The target was a helix-turn-helix transcriptional regulator from Actinomycetota, possibly just one domain of it.

Target sequence: MPEVQADAHRVLCHIDELLAERGMTQTELAQRMGLSLVNLSILKNNRARAIRFSTLTALCDALQCQPGDLFSVRSGATTVHAPDGQP

Starting nanobody, numbered sequentially along the chain: QVQLQESGGGLVQSGGSLRLSCAASRNISSFWLIGWYRQAPGNQRELVASISSYGAIYYVDSVKGRFTISRDIAENTVYLQMNSLNPEDTAVYYCKGIIIVDPIVDKYWGKGTQVTVSS

Co-folded model of the target and the binder:
Amino acid sequence: MPEVQADAHRVLCHIDELLAERGMTQTELAQRMGLSLVNLSILKNNRARAIRFSTLTALCDALQCQPGDLFSVRSGATTVHAPDGQP
Amino acid sequence: QVQLQESGGGLVQSGGSLRLSCAASRNISSFWLIGWYRQAPGNQRELVASISSYGAIYYVDSVKGRFTISRDIAENTVYLQMNSLNPEDTAVYYCKGIIIVDPIVDKYWGKGTQVTVSS
């Protein structure tokens, strides 16, 4: 089965996981930020090509988090779950 | 395996204090999020407080100003200092940890520790 190559970037957004842990809806988040649901959906589904620092600040304020909590960068190689830091 | 072990629960009078501990079997810095949930009889588990790998702290409104979450990376332990306790804080308190190794999200729960606040 041919592998689908990730388009554009390897940044993964964790907004959905934070929303779940906070018990907050995406509608509530969008309202707190003054951001449209469409733009929030683009961001949380890893489809944004860029984020303004003002938007990043508003996200971190609304979710009470740091930028590193929101985003990670996946390696360019095939995803492999590494063992848990090795006891 | 990842294991979380809670301790420090017990019976306390209203207005009293307790300190809960959650010892982790692995480096606490590997958790994307770690924190405390509680479940009173007949209710769903609810978030109490959490701390991210970057040190961002979140509290539910009902505990703000009374509870303090902290962690000790050298001891692989997360703490919940609970002050000004009232009977509505009575619940089983669970430690929860989340590890993300994209795209995999793994969630771990401790077995819980009972906190009972008498009036």
């Amino acid at each position: 089965m041919p592998e689908v190559q990730a388009d554009a970037h390897r940044v993964l957004c964790h907004i959905d996981e934070l929303l779940a842990e906070r018990g907050m809806t995406q509608t509530e988040l969008a309202q707190r930020m003054g951001l449209s649901l469409v733009n929030l959906s683009i961001l949380k589904n890893n489809r944004a090509r860029a984020i303004r620092f003002s938007t990043l600040t508003a996200l971190c304020d609304a979710l009470q988090c740091q930028p590193g909590d929101l985003f990670s960068v996946r390696s360019g190689a095939t995803t492999v779950h590494a063992p848990d830091g090795q006891p | 395996q990842v294991q979380l072990q809670e301790s420090g629960g017990g019976l306390v009078q209203s207005g009293g204090s307790l300190r809960l501990s959650c010892a982790a079997s692995r480096n606490i810095s590997s958790f994307w999020l770690i924190g405390w949930y509680r479940q009173a009889p007949g209710n769903q588990r609810e978030l109490v407080a959490s701390i991210s790998s970057y040190g961002a702290i979140y509290y539910v409104d009902s505990v703000k100003g009374r509870f303090t979450i902290s962690r000790d990376i050298a001891e692989n332990t997360v703490y919940l200092q609970m002050n000004s306790l009232n009977p509505e804080d009575t619940a089983v308190y669970y430690c929860k940890g989340i590890i993300i190794v994209d795209p995999i999200v793994d969630k771990y729960w401790g077995k819980g520790t009972q906190v009972t606040v008498s009036s």

All structures and changes in binding described here were computer predictions, and none was measured at the bench.

The first round made two swaps in the nanobody's CDR2, Y54->L/A56->K, and the modelled interaction got weaker. Y54 had lain across the target's Q66, G68 and D69, whereas leucine reached only G68. K56 extended beyond alanine's contact with target C65 to Q64 and Q66, but binder K107 lost its salt bridge to target E21. Giving up the broad ring may have been the cost, though the swaps were not tested separately. The starting design remained the running best.

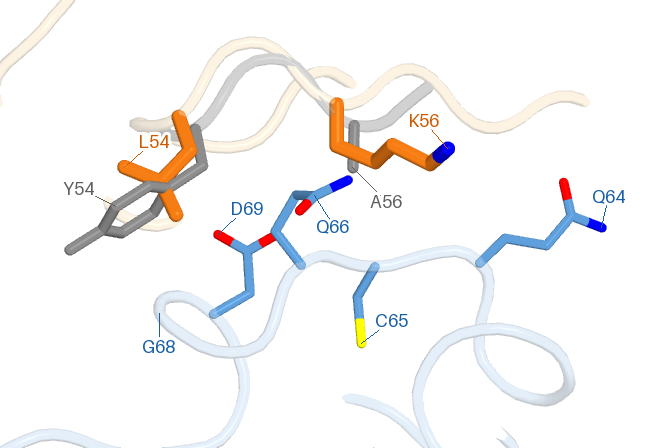
Y54->L/A56->K beside target Q64, C65, Q66, G68 and D69, with old side chains gray, new ones orange and target residues blue. The close-ups each come from a single predicted structure, whose polar contacts are dashed; a bond that most other predictions lack is treated as absent in the text.

Round two tried S50->Y, also in CDR2, and it ranked higher. Serine had only grazed the target's R22, while tyrosine packed against it. An aromatic ring suits arginine, whose long chain and flat charged tip both offer a surface to lie on. Farther off, binder D102 gained a hydrogen bond to target H14. Y50 was carried forward.

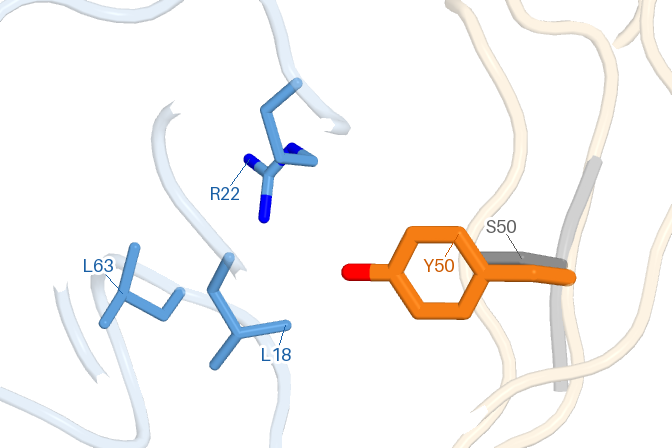
S50->Y with target L18, R22 and L63.

Next came Y50->S/S52->G, which was expected to hurt. Returning to serine undid the packing on target R22, and glycine could not make the hydrogen bond that S52 had given to target D69. Binder Y54 also came off D69, and D102 lost its new bond to target H14. Both positions apparently needed enough side chain to reach the target, and Y50 and S52 stayed.

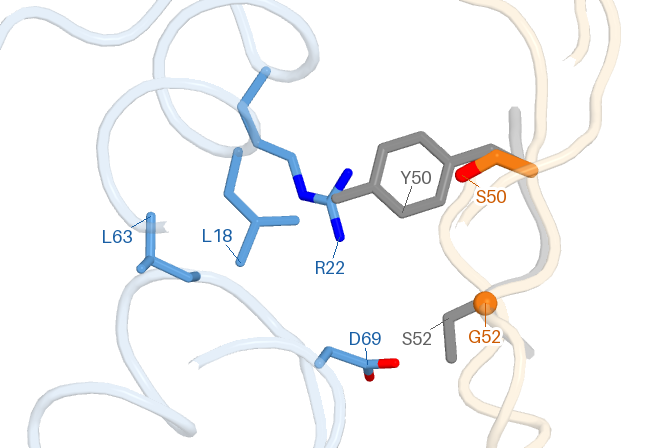
Y50->S/S52->G with target L18, R22, L63 and D69.

With S52->L/Y54->F in round four, the modelled interaction grew stronger. Leucine traded serine's hydrogen bond for packing on the target's L18, C65 and D69, a plausible gain because L18 and C65 are nonpolar. F54 kept the ring's contacts with target Q66, G68 and D69, and its backbone bonded to D69. Binder S53 gained a hydrogen bond there too, so the aspartate still had polar partners. Both swaps joined the running best, with the credit shared.

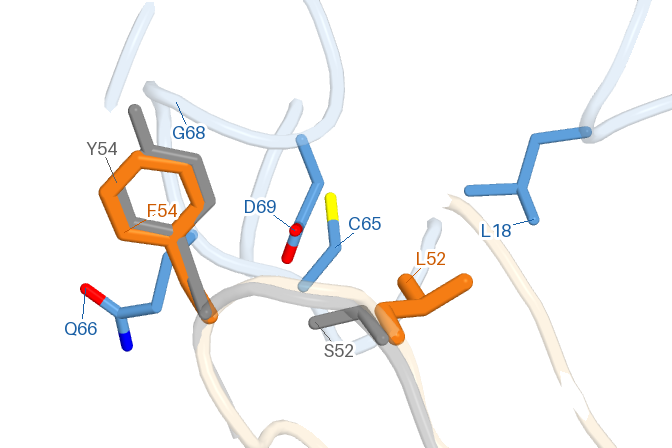
S52->L/Y54->F with target L18, C65, Q66, G68 and D69.

Round five reversed a charge in CDR3 with K96->D, and the design ranked lower. Lysine had formed a salt bridge with E21, on a target helix, while aspartate found no lasting contact. A short acid was presumably a poor replacement for a long base facing a glutamate. K96 was kept.

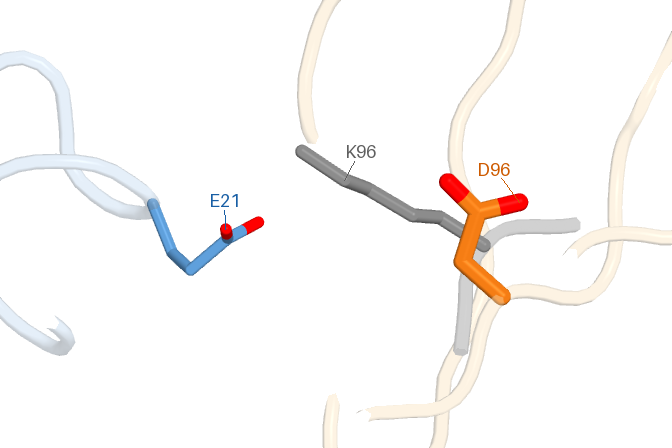
K96->D with target E21.

A56->G, in round six, left the ranking about where it was. Alanine's packing on target C65 gave way to a backbone hydrogen bond with target D69. Meanwhile binder S53 lost a bond to D69, F54 left target Q66, and Y58 lost a hydrogen bond it had been making to target R22. The gains and losses may have roughly cancelled, and the running best kept A56.

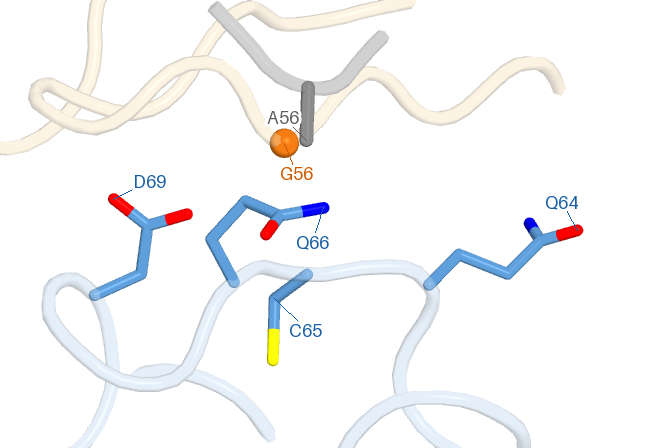
A56->G with target Q64, C65, Q66 and D69.

Round seven paired Y58->F/K107->E, in CDR2 and CDR3, and ranked far lower. The variant could not be placed reliably on the target, so only the old contacts offered clues. Y58 had packed on target R22 and Q64 and hydrogen-bonded to R22, and K107 had paired with target E21. Setting an acid opposite that glutamate seemed a likelier culprit than removing a hydroxyl, but neither was isolated, and both were dropped.

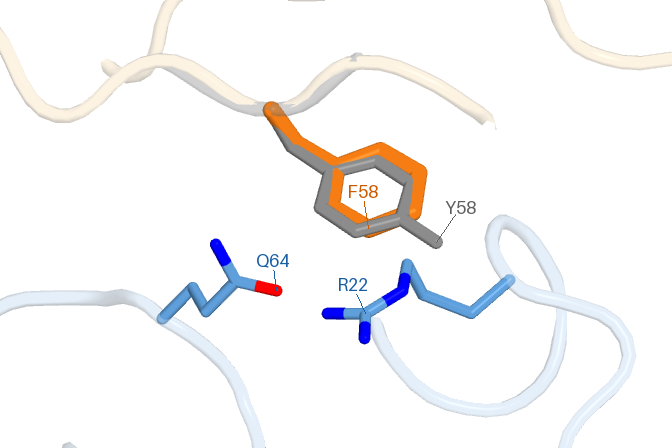
Y58->F near target R22 and Q64, with the variant laid onto the earlier design's pose.

The modelled interaction weakened in round eight, with Y50->N/S53->V. Asparagine hydrogen-bonded to target R22 but gave up the tyrosine's packing, which by then covered target L18 as well. Valine held target D69 through its backbone, with no hydroxyl to offer. The binder's Y58 bond to R22 and K107 bridge to target E21 also went. A polar contact at 50 did not appear to replace the ring, and neither swap was kept.

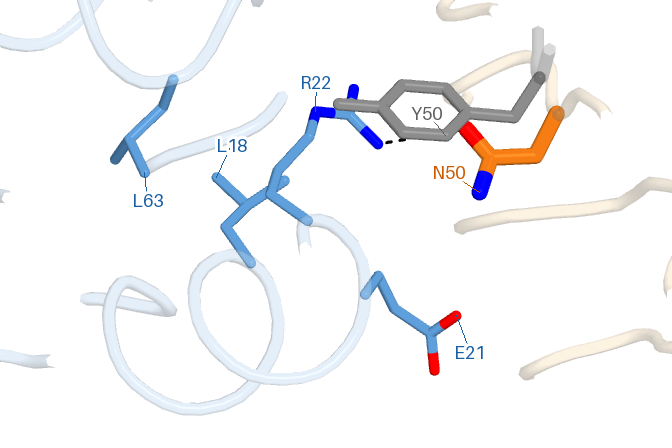
Y50->N with target L18, E21, R22 and L63.

Round nine, L33->W/I100->V in CDR1 and CDR3, was expected to hurt badly. Yet tryptophan still packed on target E21, as leucine had, and valine still packed on target H14, as isoleucine had. The contacts did not explain so large a drop. The bulky tryptophan might have fitted poorly, but that was only a guess. L33 and I100 stayed.

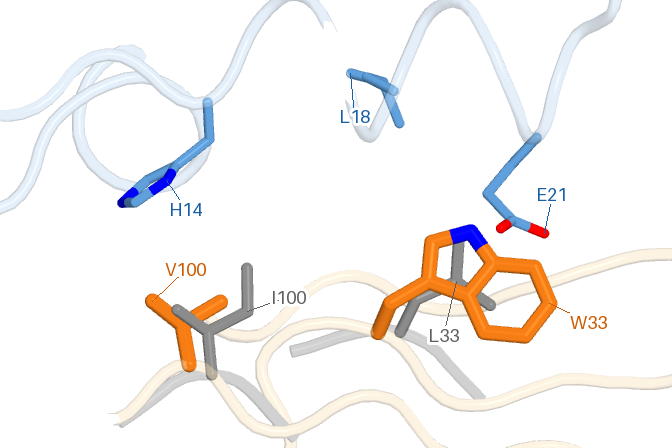
L33->W/I100->V with target H14, L18 and E21.

The single swap L52->Y made the modelled interaction much weaker in round ten. Leucine had nestled against the target's L18, C65 and D69, and with tyrosine no trustworthy complex emerged. Since leucine had been part of an improvement over serine, the site seemed to welcome a medium hydrophobic side chain but to lack room for a long, rigid ring. The running best was unchanged.

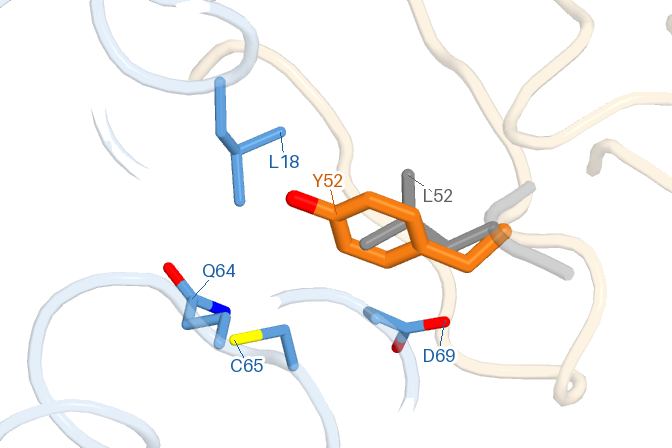
L52->Y near target L18, Q64, C65 and D69, with the variant laid onto the earlier design's pose.

Round eleven changed CDR3 with V101->R/P103->T, and it ranked higher. Neither valine nor arginine at 101 held a steady target contact. P103 had merely brushed target R74, whereas threonine packed on L12 in a target strand. Binder I100 gained packing on target E17, and D102 left target L12 and S72 to hydrogen-bond with the backbone of S75, while Y58 lost its bond to target R22. Removing proline may have let the loop settle differently, although an indirect effect of arginine could not be excluded. Both swaps entered the running best.

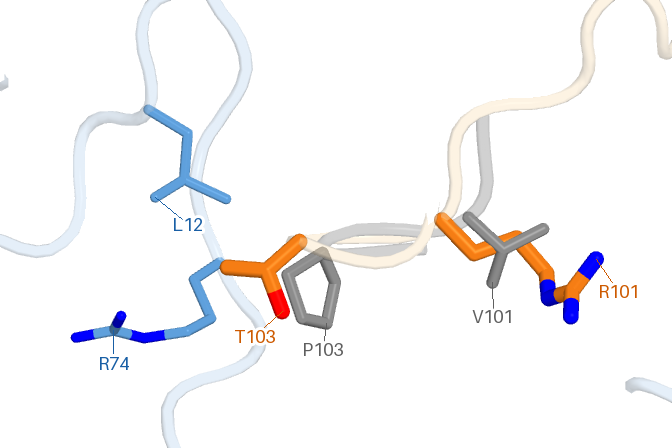
V101->R/P103->T with target L12 and R74.

L33->G/Y58->I followed, and the modelled interaction weakened sharply. Glycine lost leucine's contact with target E21, and isoleucine kept target R22 but no longer reached Q64. Binder Y50 also came away from target L18 and R22, and K107 lost its bridge to E21. Shrinking these two side chains seemed to loosen their neighbours as well, so both swaps were discarded.

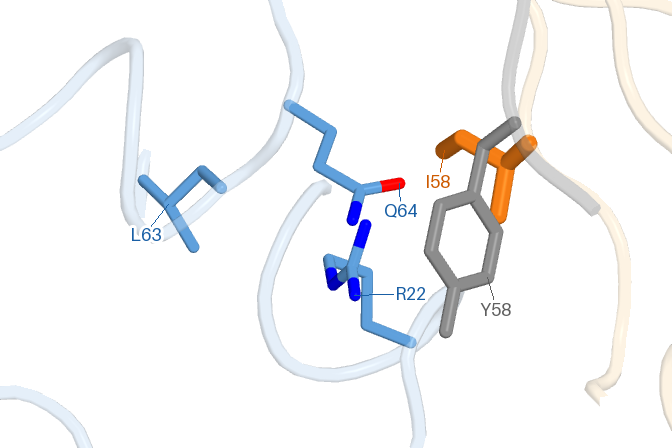
Y58->I with target R22, L63 and Q64.

Round thirteen tested Y58->D alone, and it ranked lower. Aspartate made a salt bridge with target R22 in place of tyrosine's packing on R22 and Q64. Binder K107 gained a bridge to target E17, while I100 lost its packing there. Even with new charge pairs the design fell behind, suggesting that the ring's broad contact was worth more here than a complementary charge. Y58 stayed.

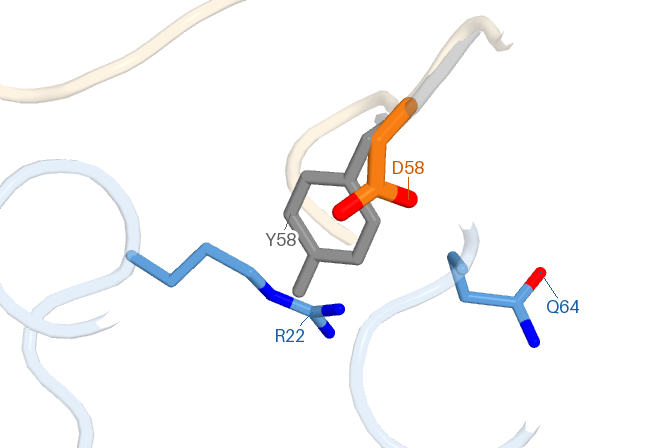
Y58->D with target R22 and Q64.

In round fourteen, L52->Y/I100->G was expected to hurt a great deal, and again no reliable binding position was found. Glycine removed the side chain that had packed on target H14 and E17. But tyrosine at 52 had already had a similar effect alone, so this said little about position 100. Neither swap was taken up.

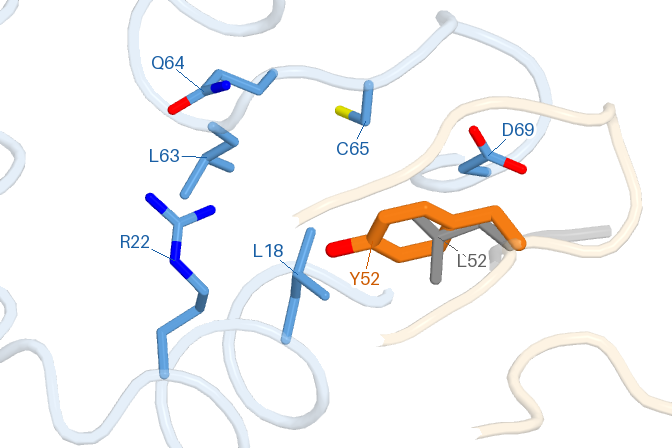
L52->Y near target L18, R22, L63, Q64, C65 and D69, with the variant laid onto the earlier design's pose.

Round fifteen brought W32->I/I98->N, in CDR1 and CDR3, and a much weaker modelled interaction. W32 had spanned the target's H14, E17 and L18 while hydrogen-bonding to the backbone of D69. Isoleucine only skimmed G68 and D69. N98 replaced packing on target E21 with a hydrogen bond, and binder Y50, S53 and D102 all lost contacts. Losing tryptophan's wide face and ring NH was probably a major cost, though it was not tested alone. The running best stood.

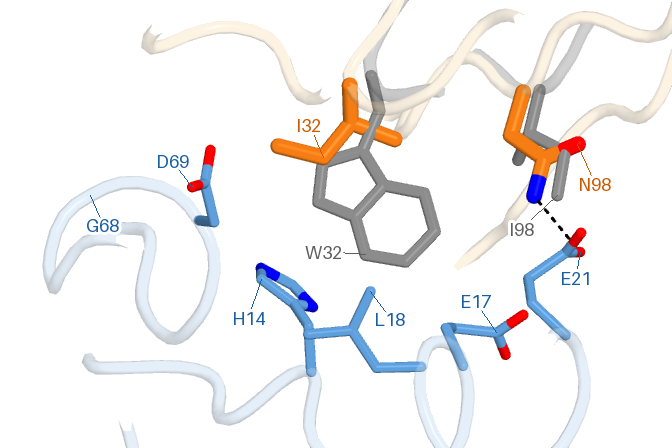
W32->I/I98->N with target H14, E17, L18, E21, G68 and D69.

Y58->S/I98->L ranked far lower in round sixteen. Serine hydrogen-bonded to target R22 without the ring's packing on R22 and Q64, while leucine still packed on target E21. Binder Y50 lost target L18, and K107 lost its bridge to E21. This fitted the earlier preference for tyrosine at 58, though the altered shape at 98 might have contributed. Both were set aside.

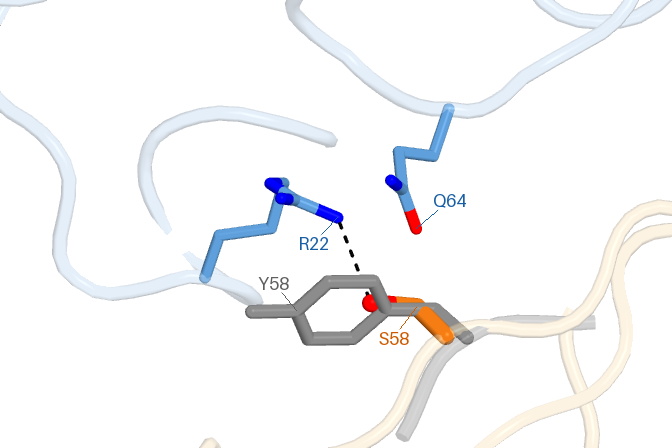
Y58->S with target R22 and Q64.

Round seventeen, K96->H/D102->L, was expected to hurt substantially. Histidine, shorter than lysine and usually neutral, reduced the salt bridge with target E21 to a hydrogen bond. Leucine still packed on target R74 but lacked aspartate's bond to the backbone of S75, and binder I100 slipped off target E17. Either polar loss could have mattered, and K96 and D102 were retained.

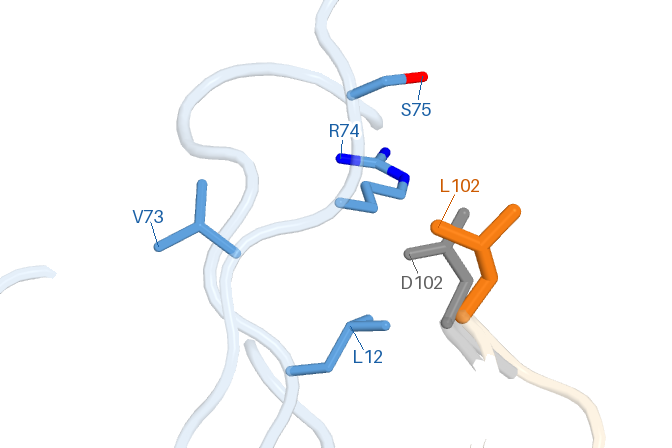
D102->L with target L12, V73, R74 and S75.

With L52->R/S53->D in round eighteen, the modelled interaction became far weaker, and no dependable complex was predicted. Arginine would have brought a long, charged side chain to leucine's place against target L18 and C65. Aspartate would have faced target D69, an acid that S53 had bonded through both side chain and backbone. Either mismatch might have been enough, and neither swap was kept.

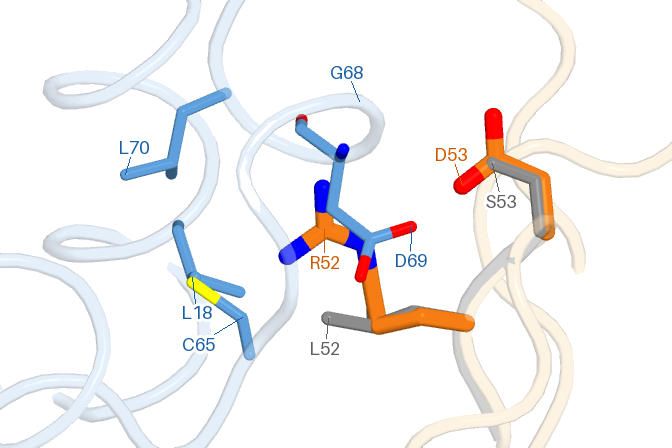
L52->R/S53->D near target L18, C65, G68, D69 and L70, with the variant laid onto the earlier design's pose.

The best design overall was therefore the one from round eleven, carrying S50->Y/S52->L/Y54->F/V101->R/P103->T. It ranked far higher than the start, and its interface was predicted with confidence.

Final sequence: QVQLQESGGGLVQSGGSLRLSCAASRNISSFWLIGWYRQAPGNQRELVAYILSFGAIYYVDSVKGRFTISRDIAENTVYLQMNSLNPEDTAVYYCKGIIIRDTIVDKYWGKGTQVTVSS

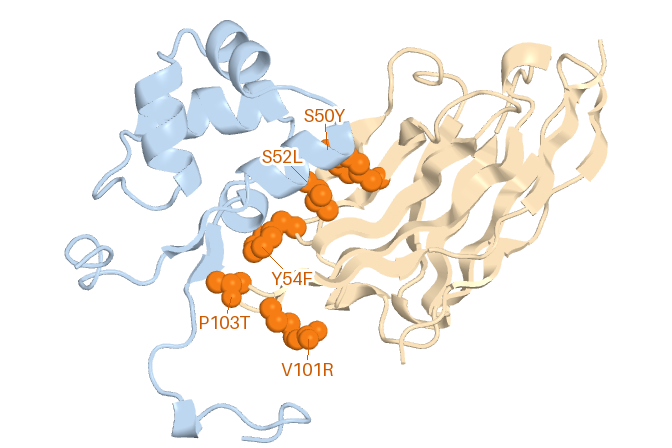
The whole final complex, with the target pale blue, the binder pale orange and side chains that differ from the start as orange spheres.

So what did this target want? The predictions favored broad aromatic packing from binder W32 across target H14, E17 and L18, from Y50 on L18 and R22, from Y58 on R22 and Q64, and from F54 over Q66, G68 and D69. Among these rings, they favored a medium hydrophobic residue, L52, against target L18 and C65, with S53 supplying hydrogen bonds to D69. Alanine and glycine served about equally at binder position 56.

Around target E21, the favored arrangement was the binder's positive K96 and K107, a hydrogen bond from framework Y37, and aliphatic packing from L33 and I98. Farther along CDR3, I100 covered target H14 and E17, D102 held R74 and the backbone of S75, and T103 lay on L12, although their individual contributions remained uncertain.

The predictions argued against binder acids facing target E21 or D69, against tyrosine or arginine at 52, and against exchanging the binder's rings for smaller side chains, even ones that made a new hydrogen bond or salt bridge.